# Mutating a nanobody against the thioesterase PaaI

The target is the acyl-coenzyme A thioesterase PaaI from Mucispirillum.

Target sequence: MTEELKHIKEYHSTHNAFAKAMNIKILDIDKGYAKTIMELKSQHKNSMGITHGGAIFAIVDTTLGAAATAYGTFAVTAAANISYIKAGTKGPLTAEARELSKTRKLGTYEVKVYDGDQSLIAIAQATMYRKDKPYPPVEEEK

Starting nanobody, numbered sequentially along the chain: DVQLVESGGGLVQPGGSLRLSCAASESISSSRSYAWYRQGPGEQRELVAVISSDGDRYYADSVKGRFTISRDNAKNMVYLLMSNLRPEDTAVYYCNRDTPGPWGQGTQVTVSS

A model of the two together, with the target as the first chain:
């Protein structure tokens, strides 16, 4: 992992308050690629005692952000679609984002989510829009 | 293709220690995580420990404080140091990268008095 990628990973870890609250951690980051892990706790469960669909999407979105910002710019999710394949009952969850296609401003991604039994529980497709602003942000005092 | 071969399993008494090794047939990617999984008798395969490309570590709650994952990219090796072993740790242990599977033969760890 390059120093630039380590800096990007660290910035996500310290500045993504939503991912921190959901206990999502970045394992791997590279240009158009990321892998994350989320320990399942009671806050991730819905009223049926299985993993909340919103929690599954939270790890999907965090993984997309890591993969897209690895190019060194801000990136936002322009569109996403998710299919929930199985109930997630056993943690941890892992997610892996892979860029399928890249243009100057857009990246098309696939994300796969696995549960603690190593079953595929969700798959998503997304479009990430890369901005021109550097990521991590540059300090204005310079 | 990168092949990962597990070794170092065996029979050990409760409280004992073992070090498992995972040898790669090619250079270990410096941008990828590696993990140990285990499957006990009649159980589903479960994640045990992960080491990220920059050395961050994750452990399943059942092994925290007892197991240590490590990697040596120069030697194309990933290790699992298991201490204070319990009968519940009896399983076939597998090493893998990226996503779960495909699985090798693994290495058997048996904890019995």
């Amino acid at each position: 992992m390059t120093e630039e990628l380590k800096h990007i990973k660290e910035y996500h870890s310290t500045h993504n308050a939503f991912a921190k609250a959901m206990n999502i951690k970045i394992l791997d980051i590279d240009k158009g690629y990321a892998k994350t892990i989320m320990e399942l706790k009671s806050q991730h469960k819905n009223s049926m005692g299985i993993t909340h669909g919103g929690a599954i999407f939270a790890i999907v979105d965090t993984t997309l952000g890591a993969a897209a910002t690895a190019y060194g710019t801000f990136a936002v999710t322009a569109a996403a679609n998710i299919s929930y394949i199985k109930a997630g009952t056993k943690g941890p969850l892992t997610a892996e984002a892979r860029e399928l296609s890249k243009t100057r401003k857009l990246g098309t991604y696939e994300v796969k989510v696995y549960d603690g039994d190593q079953s595929l529980i969700a798959i998503a497709q997304a479009t990430m829009y890369r901005k021109d602003k550097p990521y991590p942000p540059v300090e204005e005092e310079k | 293709d990168v092949q990962l071969v597990e070794s170092g399993g065996g029979l050990v008494q409760p409280g004992g220690s073992l070090r498992l090794s995972c040898a790669a047939s090619e250079s270990i990617s410096s941008s990828r995580s590696y993990a140990w999984y285990r499957q006990g008798p009649g159980e589903q395969r479960e994640l045990v420990a992960v080491i990220s490309s920059d050395g961050d570590r994750y452990y399943a709650d059942s092994v925290k404080g007892r197991f240590t994952i490590s990697r040596d990219n120069a030697k194309n090796m990933v290790y699992l140091l298991m201490s204070n072993l319990r009968p519940e740790d009896t399983a076939v242990y597998y090493c893998n990268r990226d996503t779960p599977g495909p699985w090798g033969q693994g290495t058997q760890v048996t904890v019995s008095s």

All structures and effects on binding described here are computed predictions, not measurements.

## Round 1: D56->L and D98->I

Binder D56, in CDR2, grazes target K9, while D98, in CDR3, lies near the like-charged target E96. Making both hydrophobic leaves predicted affinity about the same. L56 rests against target K25 and I98 against target T94, without net benefit, so the starting design remains the incumbent.

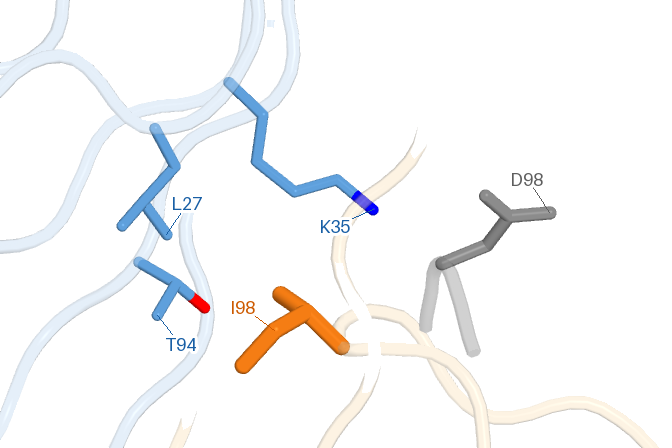
D98->I near target L27, K35 and T94, with the old binder overlaid on the new pose (old side chain gray, new orange, target residues blue). Dashes in these pictures mark polar contacts in a single prediction; a bond that most other predictions lack is treated as absent in the text.

## Round 2: D56->E and Y59->N

Binder D56 and Y59 only brush target K9 and E39, respectively. The variant ranks level with the incumbent. Both replacements stay at the margin of the interface, which may explain why they matter little.

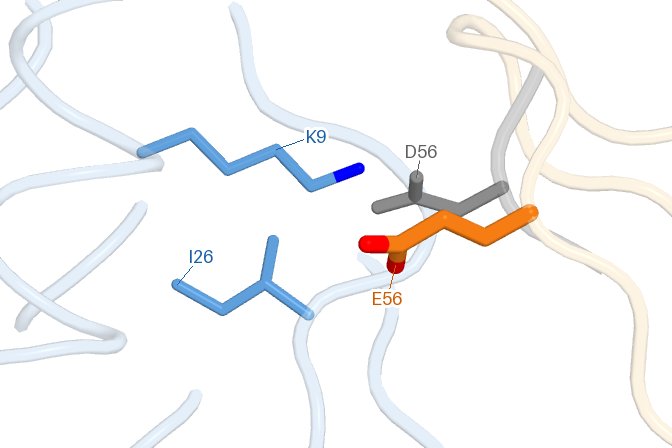
D56->E beside target K9 and I26.

## Round 3: Y58->G

This mutation removes a CDR2 ring that lies against target I37. Computed binding is essentially unchanged, and the tyrosine stays. Binder R57 and Y59 gain backbone hydrogen bonds to target K25 and E39, perhaps offsetting the packing lost here and between binder T99 and target Y114.

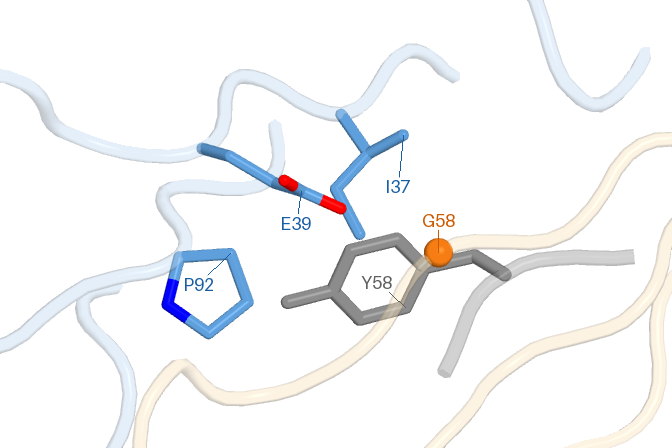
Y58->G with target I37, E39 and P92.

## Round 4: S33->W and D98->S

Binder S33, in CDR1, hydrogen-bonds to target D28 through both backbone and side chain, and D98 neighbors target E96. The pair ranks far worse. No reliable binding arrangement emerges; tryptophan may be too large for the serine's site, although its effect is not isolated.

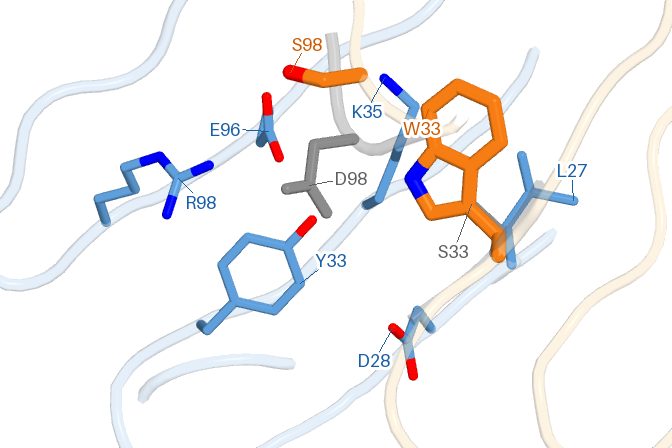
S33->W and D98->S among target L27, D28, K35 and E96.

## Round 5: S53->T and Y58->R

In CDR2, S53 hydrogen-bonds to target D28 and Y58 covers target I37. Predicted affinity decreases. R58 keeps that packing and adds a salt bridge to target E39, but T53 trades its hydrogen bonds for contact with target M1, a loss that plausibly outweighs the new charge pair.

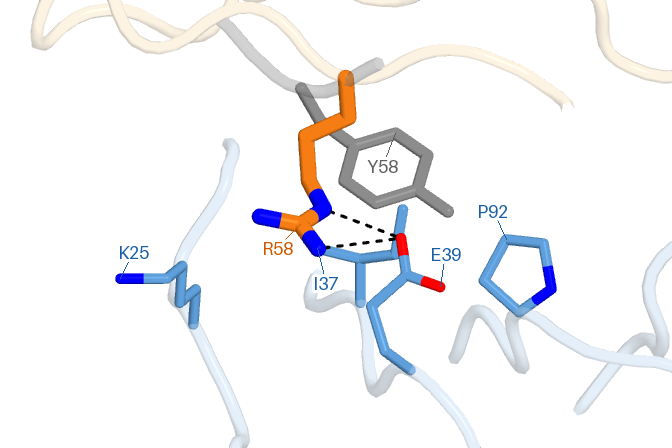
Y58->R near target K25, I37 and E39.

## Round 6: D98->L and P100->E

In CDR3, D98 sits by the acidic target E96 and P100 leans on target Y114. The predicted effect is positive, and this variant becomes the incumbent. L98 packs against target K35 and T94 and forms a backbone hydrogen bond to target Q118, which binder W103 now also contacts.

Since E100 hardly reaches the target, the likelier cause is the exchange of charge repulsion for nonpolar packing at position 98. That remains uncertain, as isoleucine there brought no gain alongside D56->L.

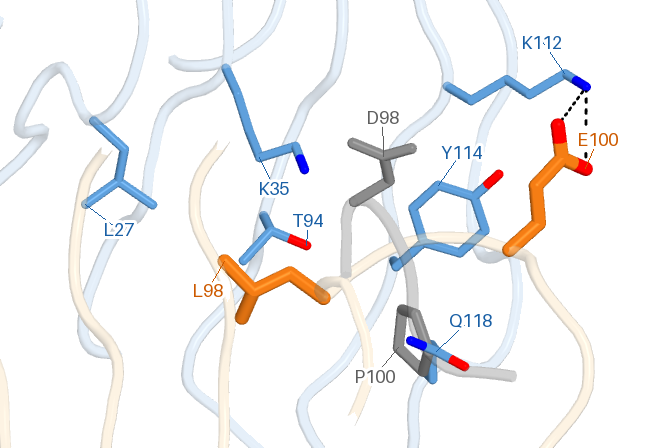
D98->L and P100->E near target K35, T94, Y114 and Q118, with the old binder overlaid on the new pose.

## Round 7: S33->R and G101->R

Binder S33 hydrogen-bonds to target D28, while G101, in CDR3, skims target Q118. Computed binding goes down sharply. The nanobody cannot be placed with confidence. Arginine could in principle pair with the aspartate, but together with round 4 this suggests that position 33 lacks room for a large residue.

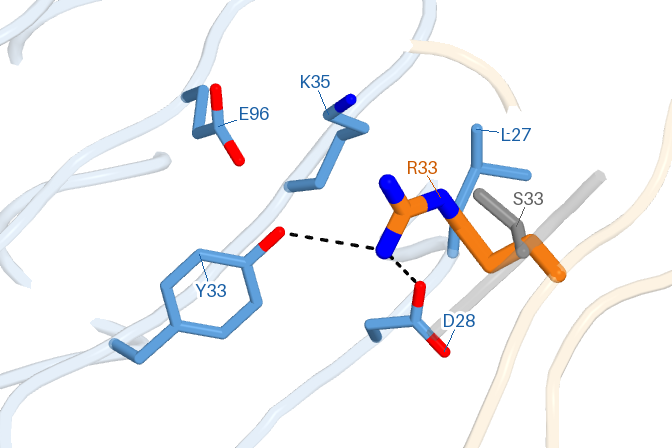
S33->R with target L27, D28 and Y33.

## Round 8: S33->A and T99->L

Binder S33 gives up the hydroxyl that bonds to target D28, and leucine replaces T99, which touches target E96 and Y114. Predicted affinity increases, and both mutations are carried forward. A33 retains the backbone bond and meets target L27, while L99 lies against target T94 and Y114.

Nonpolar side chains seem to suit these surfaces. However, the pose also shifts, pairing framework E46 with target K90 and drawing binder V50 and S52 off target L27, so no single contact can take the credit.

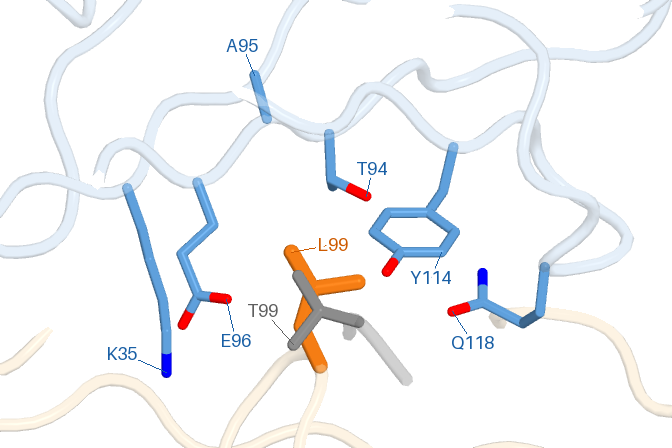
T99->L beside target T94, E96 and Y114.

## Round 9: Y58->G

In the current incumbent, Y58 contacts target K25, L27 and I37. Its removal is computed to be favorable, and glycine is adopted. G58 itself contributes little contact, but binder V50 and S52 return to target L27, and framework Q44 to target D117.

The ring may have obstructed close seating in the shifted pose. The same mutation was neutral in round 3, so its value depends on the surrounding sequence.

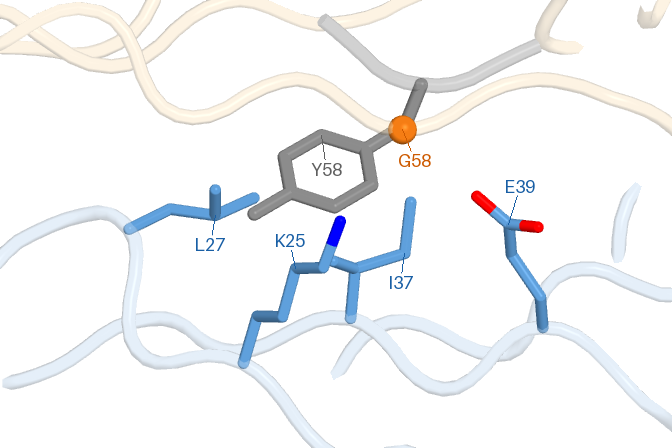
Y58->G with target K25, L27, I37 and E39.

## Round 10: S31->V and Y59->L

Binder S31, in CDR1, touches target M1, and the backbone of Y59 hydrogen-bonds to target E39. The variant ranks worse than the incumbent. Both interactions persist, so the contacts do not explain the decline.

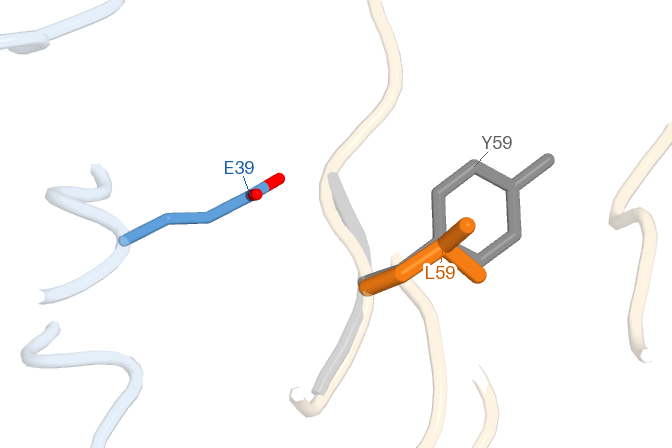
Y59->L next to target E39.

## Round 11: S52->W

Binder S52, in CDR2, sits against target L27. With tryptophan there, predicted affinity decreases steeply. The model finds no dependable pose, probably because the bulky ring cannot fit where CDR2 closely approaches the target strand.

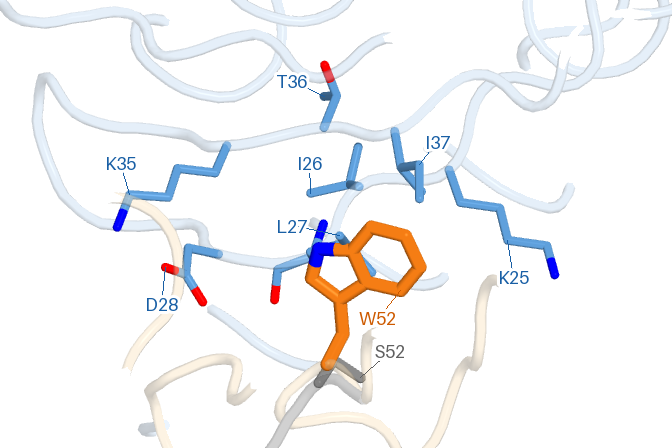
S52->W overlaid on the earlier design's pose, near target K25, L27, D28 and I37.

## Round 12: Y59->S

Binder Y59 engages target E39 through its main chain. The predicted effect of serine is neutral, and the incumbent stands. The hydrogen bond survives, suggesting that the ring is dispensable.

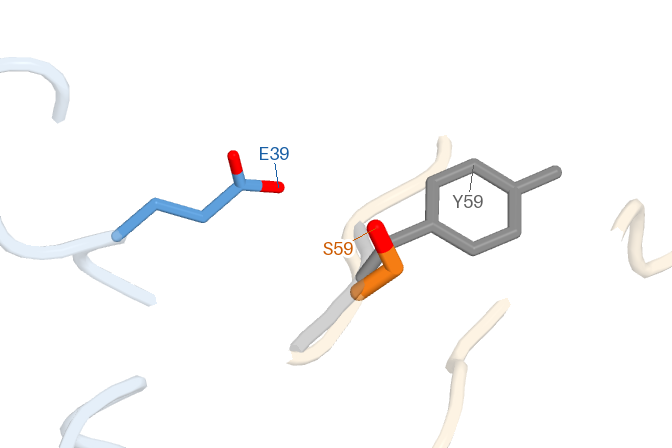
Y59->S next to target E39.

## Round 13: D54->P and L98->Y

Binder D54, in CDR2, touches target M1 and forms a salt bridge with target K9, while L98 rests on target L27 and K35. The combination is computed to be strongly unfavorable. No trustworthy pose remains to inspect. Proline removes the charge and may distort the loop, or tyrosine may fit poorly, and the two effects cannot be separated.

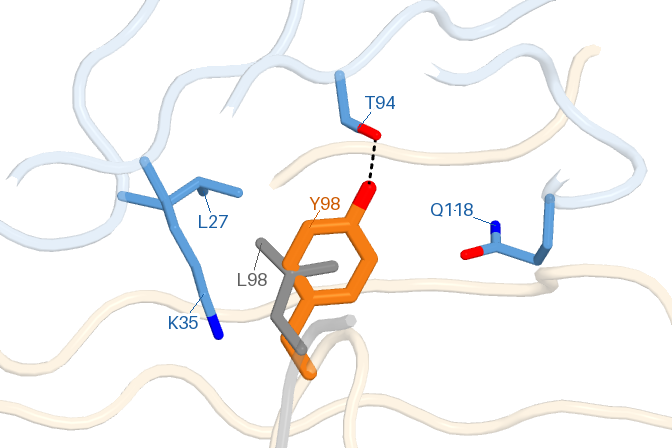
L98->Y among target L27, K35, T94 and Q118.

## Round 14: S53->K and R57->P

In CDR2, S53 now only grazes target M1, and the R57 backbone bonds to target K25. The predicted effect is large and negative. K53 contacts target M1 and P57 keeps the backbone bond, but binder D54 loses its packing against target K9. These modest changes hardly explain the drop; loop strain or an added positive charge near that lysine might contribute.

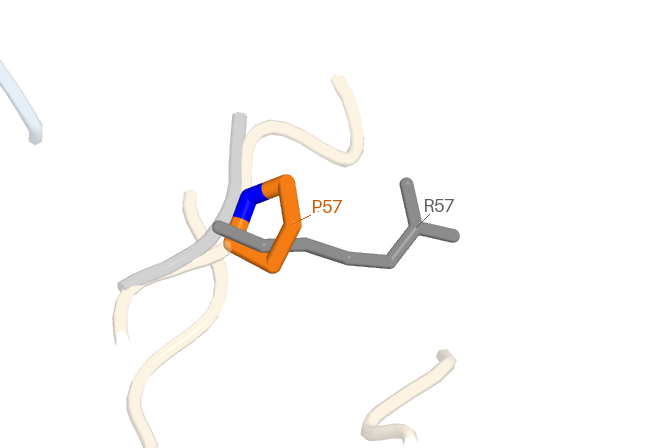
R57->P, with no target residue close enough to draw.

## Round 15: R57->K

This mutation conserves the charge of binder R57, whose backbone bonds to target K25. Computed binding holds steady, and arginine is retained. Lysine makes the same bond, as expected of a main-chain interaction.

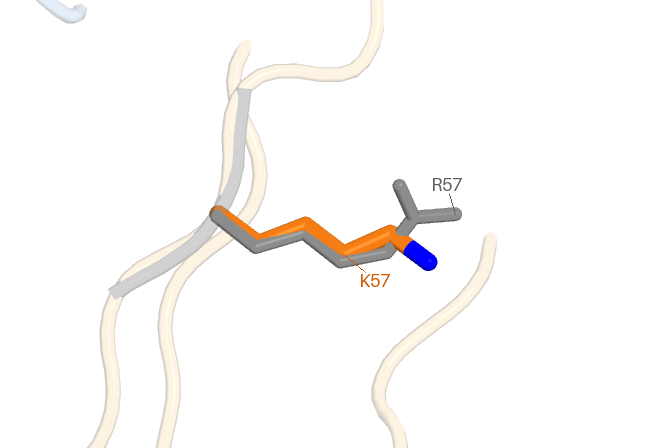
R57->K, with no target residue within drawing range.

## Round 16: R57->I and L98->F

Binder R57 bonds to target K25, while L98 packs against target L27 and K35 and makes a backbone bond to the latter. The variant ranks about the same and is not adopted. Both backbone bonds remain, and F98 also reaches target T94, while framework L47 leaves target P92. An aromatic ring thus appears tolerable at 98, which points to the proline or the tyrosine hydroxyl in round 13.

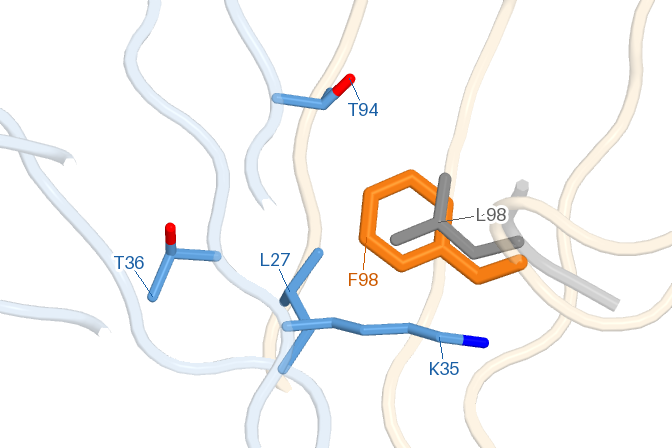
L98->F among target L27, K35, T36 and T94.

## The resulting design: S33->A, Y58->G, D98->L, T99->L and P100->E

The best design overall is the incumbent from round 9, which ranks far better than the start and has a confidently predicted interface.

Final sequence: DVQLVESGGGLVQPGGSLRLSCAASESISSSRAYAWYRQGPGEQRELVAVISSDGDRGYADSVKGRFTISRDNAKNMVYLLMSNLRPEDTAVYYCNRLLEGPWGQGTQVTVSS

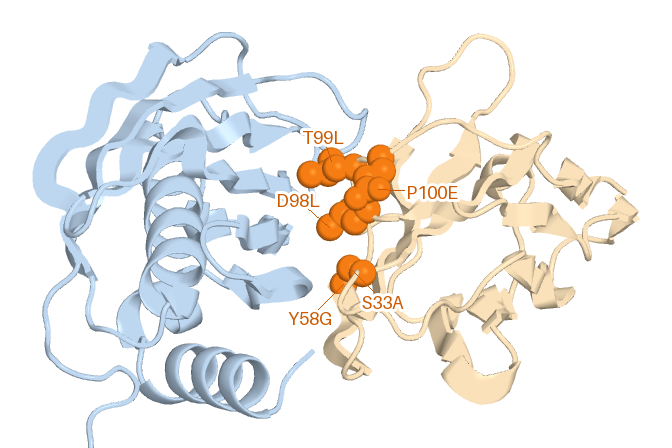
The final complex, with the target pale blue, the binder pale orange and side chains that differ from the start as orange spheres.

The predictions favor nonpolar CDR3 side chains against the target's strands, with leucines at binder 98 and 99 covering target L27, K35, T94 and Y114. Around this patch they favor designs with complementary charges: binder D54 and D56 pair with target K9, E100 with target K35, E46 with target K90, and K64 with target E39, although none of these pairs is tested alone.

Small residues are preferred at binder 33, 52 and, in the final pose, 58, apparently letting the loops settle close to target L27 and D28. Binder 57 and 59 bond through their backbones and accept several side chains. The predictions argue against bulk at 52 and probably at 33. On the weaker evidence of paired mutations, they also discourage prolines at 54 and 57, replacing S53, and combining S31->V with Y59->L.